Tuning a minibinder against a universal stress protein

The surface this binder covered, on a universal stress protein from Myxococcaceae, had two main parts. One was the strand at the target's C-terminal end, with backbone groups free to pair with another strand. The other was a neighboring helix bearing leucines, a lysine and a glutamate. The starting design, a 64-residue minibinder, laid its own strand along the first and its third helix against the second.

Target sequence: MHSQEPGRRASRALQAEGMTMKRILVCVDGSEASGRALELAVKLARLEGAQVAVTHVAPPAVHPLEGDVGAVVEPAPELPESVLAQRAAERAKALGAPDAVWSVLSGEAPAEALARAAEAQDCDLVAVGSRGQGALARALLGSTSSQLVKLCRRPVLVVH

Starting binder: QETFLEKMIKKLAKASPEYGPELAERVLEFYGDVIELKWNSPEDEPIVRRIAKSFLKEVLEEEQ

Backbone model:
Amino acid sequence: MHSQEPGRRASRALQAEGMTMKRILVCVDGSEASGRALELAVKLARLEGAQVAVTHVAPPAVHPLEGDVGAVVEPAPELPESVLAQRAAERAKALGAPDAVWSVLSGEAPAEALARAAEAQDCDLVAVGSRGQGALARALLGSTSSQLVKLCRRPVLVVH
Amino acid sequence: QETFLEKMIKKLAKASPEYGPELAERVLEFYGDVIELKWNSPEDEPIVRRIAKSFLKEVLEEEQ
Repeated sequence: MHSQEPGRRASRALQAEGMTMKRILVCVDGSEASGRALELAVKLARLEGAQVAVTHVAPPAVHPLEGDVGAVVEPAPELPESVLAQRAAERAKALGAPDAVWSVLSGEAPAEALARAAEAQDCDLVAVGSRGQGALARALLGSTSSQLVKLCRRPVLVVH
Repeated sequence: QETFLEKMIKKLAKASPEYGPELAERVLEFYGDVIELKWNSPEDEPIVRRIAKSFLKEVLEEEQ
């Protein structure tokens, strides 16, 4: 069956936006808030039948410029940023998202990298912690979460 | 001030006999201090509504 579903593809996209959730992008950085964001994203994924895609944004100094901001990189599995994302994906699987996947994004601006990745991966939702690894204990929102809310064209779930 | 998500949860709870106003208050109490849901486009309203419904389902399942 050749090109038989161009209209069906458009209808399927509209149904996904209105009827189903297929993919949730979760940013992790080792903080407790990002861990809670992962837990909640897995709960949503189980209820909705969505896939959890776990990601971590690495500093440019760890990944020489080989692509655009927010490009997915495949660093060696033993690197700290890879281990962080892999461990979170394993936790997501243990919590009930058996098809969870992981990635590492490259970018000097984590919020921009996440927003671009959410679009490129066609994610229906982006989940982040309200504060990062180094955030003050009483801070309401970190710089990544506040900027992501402004930049991302997909809904953003901020978890405290 | 009440967020859009909180308003949606209350509206859904009032529209469904099994959710009731008391359950809506418990859902908002449980999630209102834990999450914020933000979006920039009216085109996102269907996904946001689905997320709110999933939170209501989660509360109902944990009550059993």

A script chose the mutations, and each mutant was compared with the best design so far, called the parent. All structures and outcomes here reflect how a structure prediction model saw the interface, and none was measured in a lab.

Y31R, in the binder's second helix, weakened predicted binding. The tyrosine had only grazed target L40, and with arginine the binder could not be placed reliably. A charged group may be a poor neighbor for that leucine.

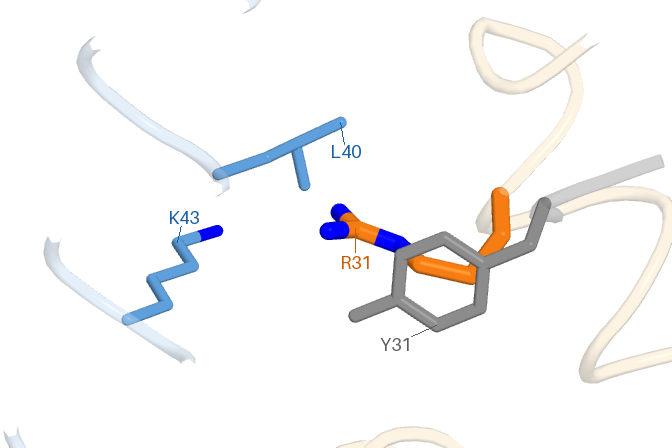
Y31R near target L40 and K43, with the old side chain in gray, the new one in orange and target residues in blue. The close-ups each come from a single predicted structure, whose polar contacts are dashed; the description keeps to bonds found in a majority of the models.

W39L, in the loop after the binder's strand, left predicted binding about the same. The tryptophan had rested on target P155. The mutant's position on the target was too uncertain to say whether leucine did likewise, and the parent was kept.

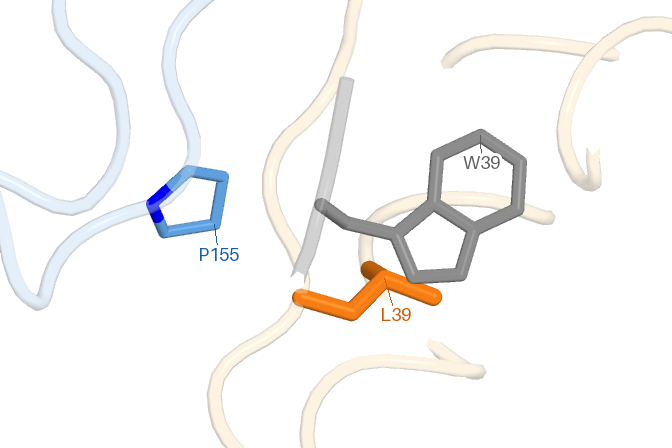
W39L beside target P155.

With K38H, in the binder's strand, predicted binding was stronger. Like the lysine, the histidine packed against target V149 and made a backbone hydrogen bond with target V156, so the contacts did not explain the gain. A compact, mostly neutral ring may suit this spot better than a flexible, charged chain. This mutant became the parent.

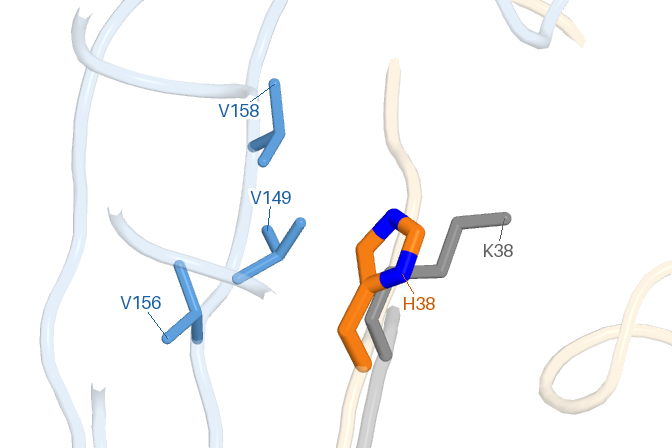
K38H with target V149, V156 and V158.

I35M, at the start of the same strand, made little difference to predicted binding. Isoleucine had touched target L157 and V159, while methionine kept L157 and traded V159 for target L40. One hydrophobic contact seemed to be worth about as much as the other, and isoleucine stayed.

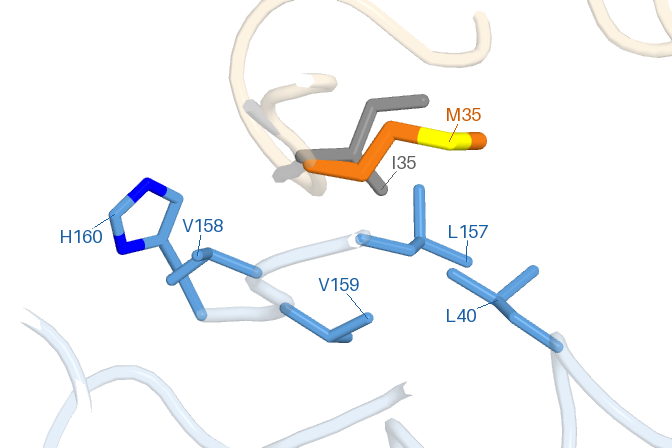
I35M among target L40, L157 and V159.

F55R, in the binder's third helix, made predicted binding much weaker. The phenylalanine had lain against target L40, and the mutant had no dependable binding position. The likely cost was putting a charge where an aromatic ring had covered nonpolar surface.

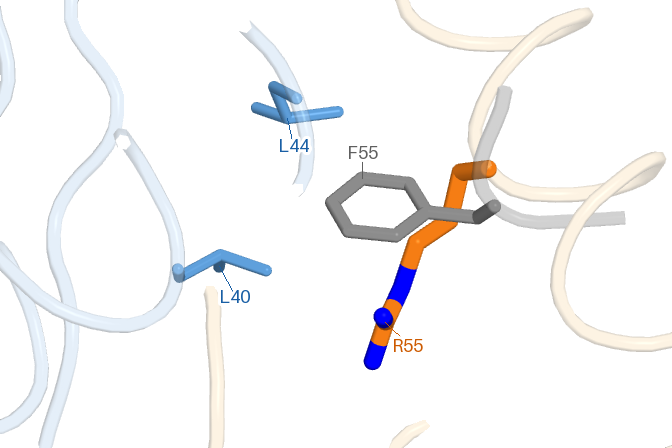
F55R facing target L40 and L44.

The next mutant paired E36D in the binder's strand with N40R in the following loop, and predicted binding held roughly steady. Aspartate kept the backbone hydrogen bond to target V158 but, being shorter, gave up glutamate's hydrogen bond and packing with target H160. Arginine bonded to the target backbone at K150, where asparagine had used C152. The two mutations may each have been harmless or may have cancelled out, and neither was carried forward.

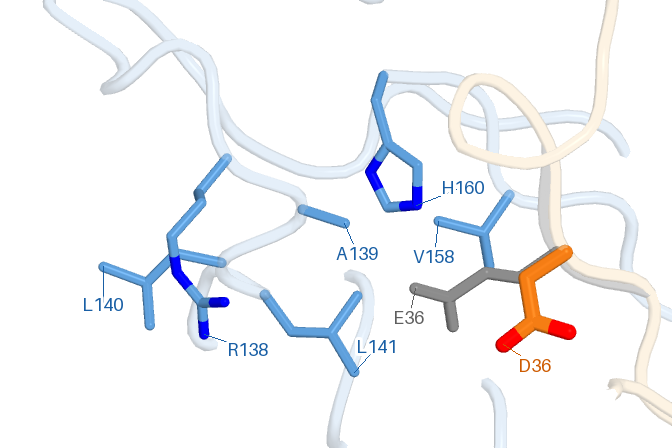
E36D with target R138, L141, V158 and H160.

F30D, in the binder's second helix, gave stronger predicted binding and joined the parent. Neither side chain had a consistent contact with the target, and elsewhere binder I51 lost its packing against target L44. Nothing in these contacts accounted for the improvement.

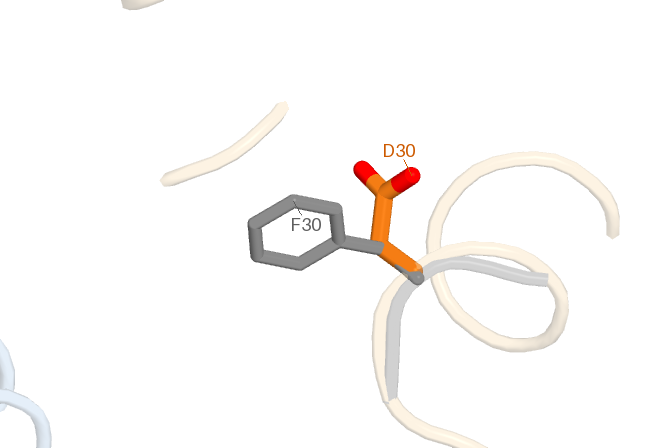
F30D, with no target residue near enough to draw.

After F55V, predicted binding was far weaker. Valine touched target L44 in place of L40. Binder Y31 also came off target L40 and binder S54 off target L47, while new contacts from binder I35 to target L40 and binder V48 to target P155 did not make up the difference. Together with the arginine result, this suggested that position 55 needed both bulk and hydrophobic character.

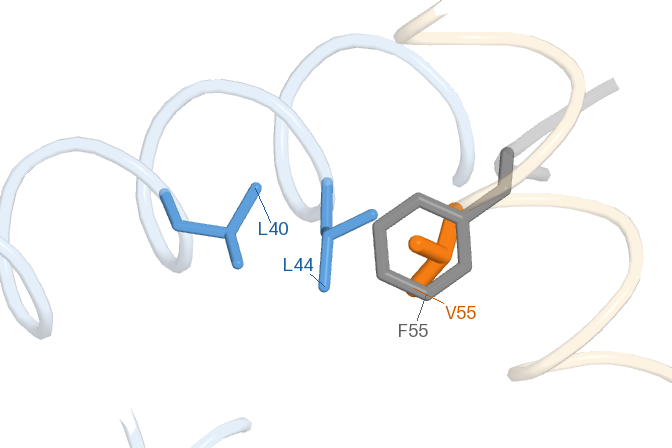
F55V beside target L40 and L44.

L37I, in the middle of the binder's strand, led to weaker predicted binding. The side chain moved from target L157 to target P155, and binder I35 replaced binder Y31 against target L40. Leucine and isoleucine are the same size but branch at different carbons, so shape probably mattered here.

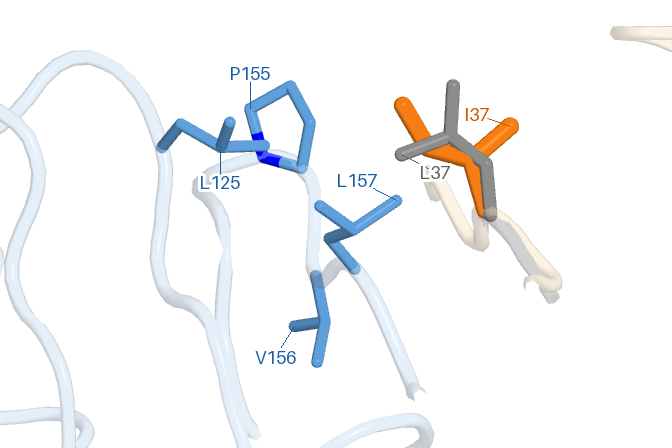
L37I with target L125, P155 and L157.

I35Y weakened predicted binding sharply. Where the parent's isoleucine touched target L157, tyrosine reached target L40 and V159 as well. Binder I51 regained target L44, but binder E36 stopped packing against target H160. Since flexible methionine had been tolerated, the large, rigid, polar-tipped ring may have disturbed the fit of the strand despite its wider reach.

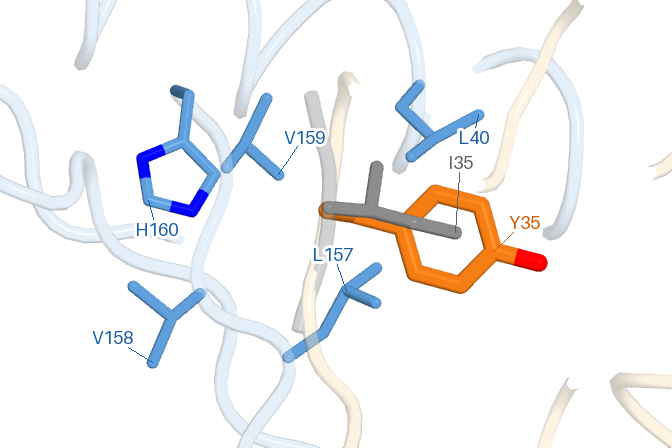
I35Y among target L40, L157, V159 and H160.

Y31D left predicted binding much weaker. The parent's tyrosine sat against target L40, whereas the mutant could not be positioned with confidence. Both a positive and a negative replacement had now done worse, which pointed to a preference for an uncharged ring over that leucine.

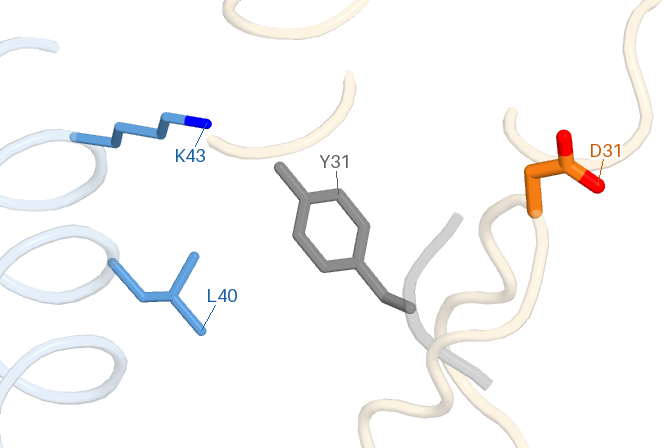
Y31D overlaid on the parent's pose, with target L40 and K43.

For E43L, in the binder's third helix, predicted binding was essentially unchanged. Neither glutamate nor leucine held a lasting contact with the target, consistent with a position outside the working interface. The mutation was not kept.

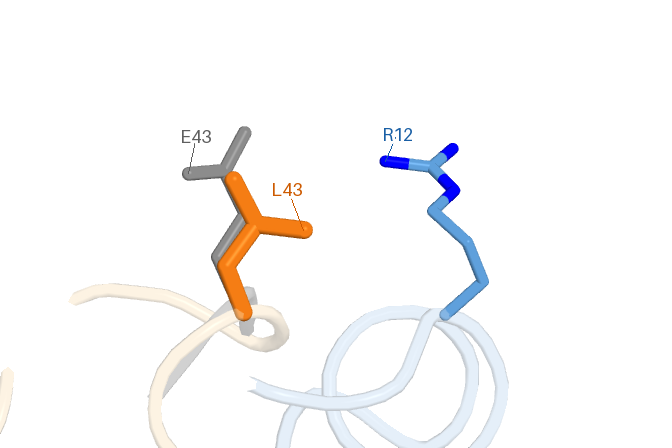
E43L near target R12.

E36L produced far weaker predicted binding. Glutamate had paired with the backbone of target V158 and had both packed against and hydrogen-bonded to target H160. The leucine mutant gave no trustworthy arrangement to compare. Aspartate had lost the H160 contacts at no net cost, albeit alongside N40R, so the acidic character may have mattered more than those particular contacts.

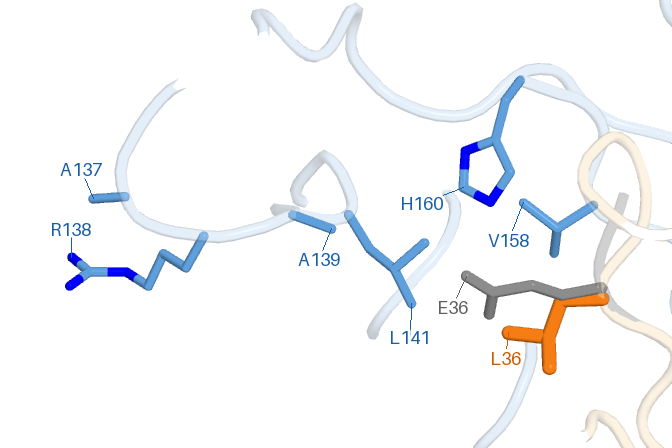
E36L with target R138, L141, V158 and H160.

When E36M was combined with E43Y, predicted binding was again much weaker. Methionine kept the backbone bond to target V158 but left target H160 for target L141, and the tyrosine just brushed target M19. Binder I47 and R50 picked up target M19 and T20, respectively, while binder W39 lost target P155. The earlier single mutants made the missing acid at position 36 the likelier cause, though this pair could not separate the two effects.

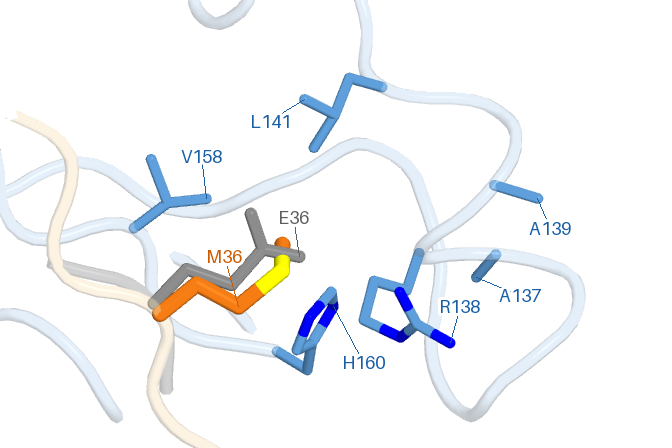
E36M with target R138, L141, V158 and H160.

H38K put the original lysine back in the binder's strand, and predicted binding became weaker. The contacts with target V149 and V156 remained. Farther away, binder E36 lost its hydrogen bond to target H160, and binder S54 and E58 lost their packing against target L47 and K43, respectively. Histidine had now been preferred in two backgrounds, perhaps because it helped seat the binder as a whole.

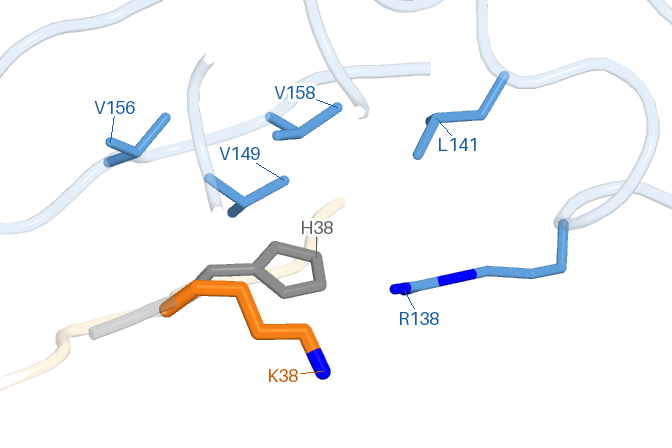
H38K with target L141, V149, V156 and V158.

N40K in the binder's loop and S54L in its third helix together strengthened predicted binding. Asparagine had hydrogen-bonded to the target backbone at V149 and C152; lysine did so at V149 and K150 and also lay against K150. Leucine gave up serine's hydrogen bond to target E48 but extended its packing from target L47 to L44 and E48, a plausible match for a leucine-rich helix face. Either mutation could have supplied the gain, and both went into the parent.

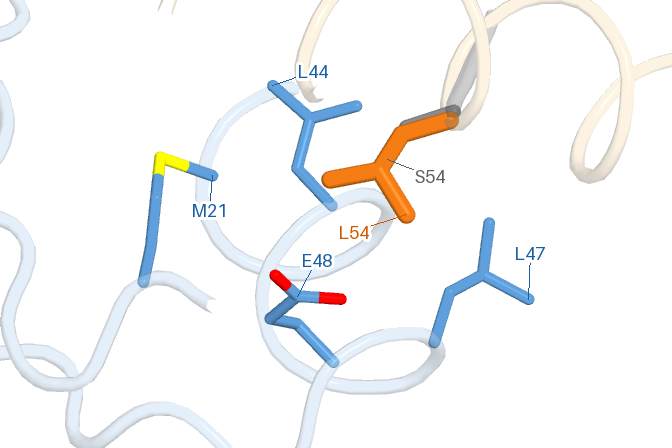
S54L facing target M21, L44, L47 and E48.

V34L, at the end of the binder's second helix, made predicted binding stronger and was kept. Valine and leucine formed the same backbone hydrogen bond with target H160, so the contacts offered no explanation. Leucine generally fits helices better than valine does, which may have helped the binder hold its shape.

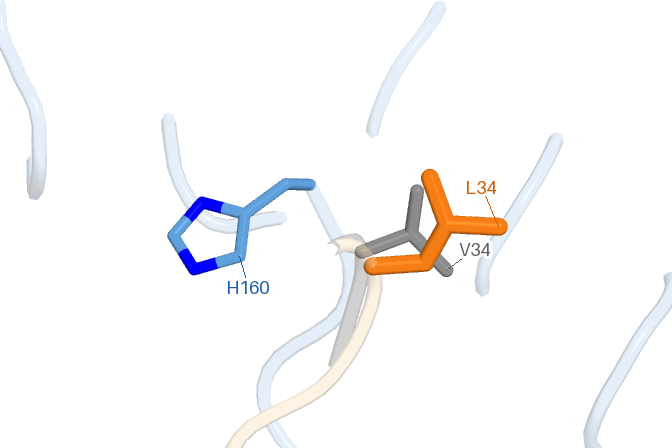
V34L beside target H160.

With I47V, in the binder's third helix, predicted binding was weaker. Isoleucine had reached target M19 and M21, while valine, one carbon smaller, touched target P155 instead. The extra reach toward the two methionines appeared to be useful, and isoleucine stayed.

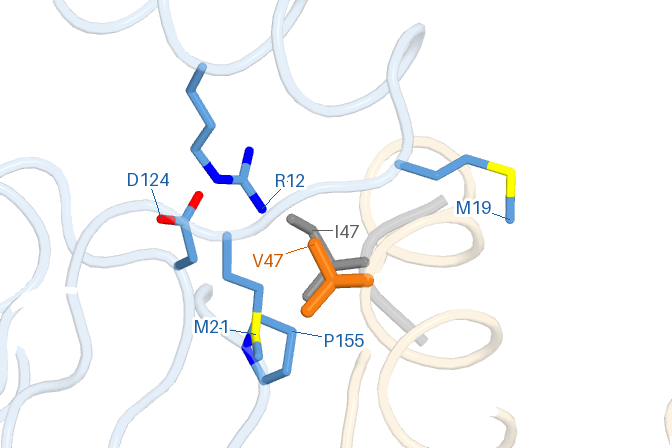
I47V with target M19, M21 and P155.

The best design overall carried F30D, V34L, K38H, N40K and S54L. Its predicted binding was far stronger than that of the starting binder, and its interface was modelled with confidence.

Final binder: QETFLEKMIKKLAKASPEYGPELAERVLEDYGDLIELHWKSPEDEPIVRRIAKLFLKEVLEEEQ

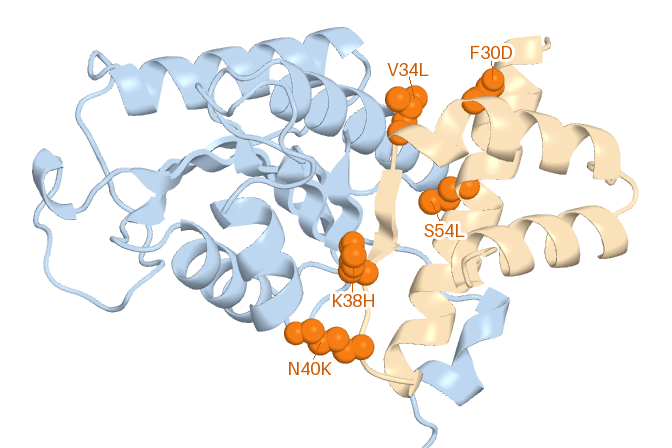
The whole final complex, with the target in pale blue, the binder in pale orange and the side chains that differ from the start as orange spheres.

Against this target, the predictions favored a binder that paired its backbone with the C-terminal strand, using binder positions 34, 36 and 38 to meet target H160, V158 and V156. Side chains mattered even where those bonds persisted. The preferred binder residues were leucine at 34, isoleucine or methionine at 35, an acid at 36, leucine at 37 and histidine at 38. Lysine at binder position 40 bonded to the target backbone just before that strand, though it was only tested together with leucine at 54.

Beside the strand, the predictions favored hydrophobic cover: binder Y31 and F55 on target L40, binder I47 on target M19 and M21, and binder L54 on target L44 and L47. Salt bridges from binder R50 to target E48 and binder E62 to target K43 completed the modelled interface, but were never probed by mutation. Away from the contacts, aspartate was preferred to phenylalanine at binder position 30. The changes to avoid in the binder were a charge at 31 or 55, a smaller side chain at 47 or 55, tyrosine at 35, isoleucine at 37 and a hydrophobic replacement for the acid at 36.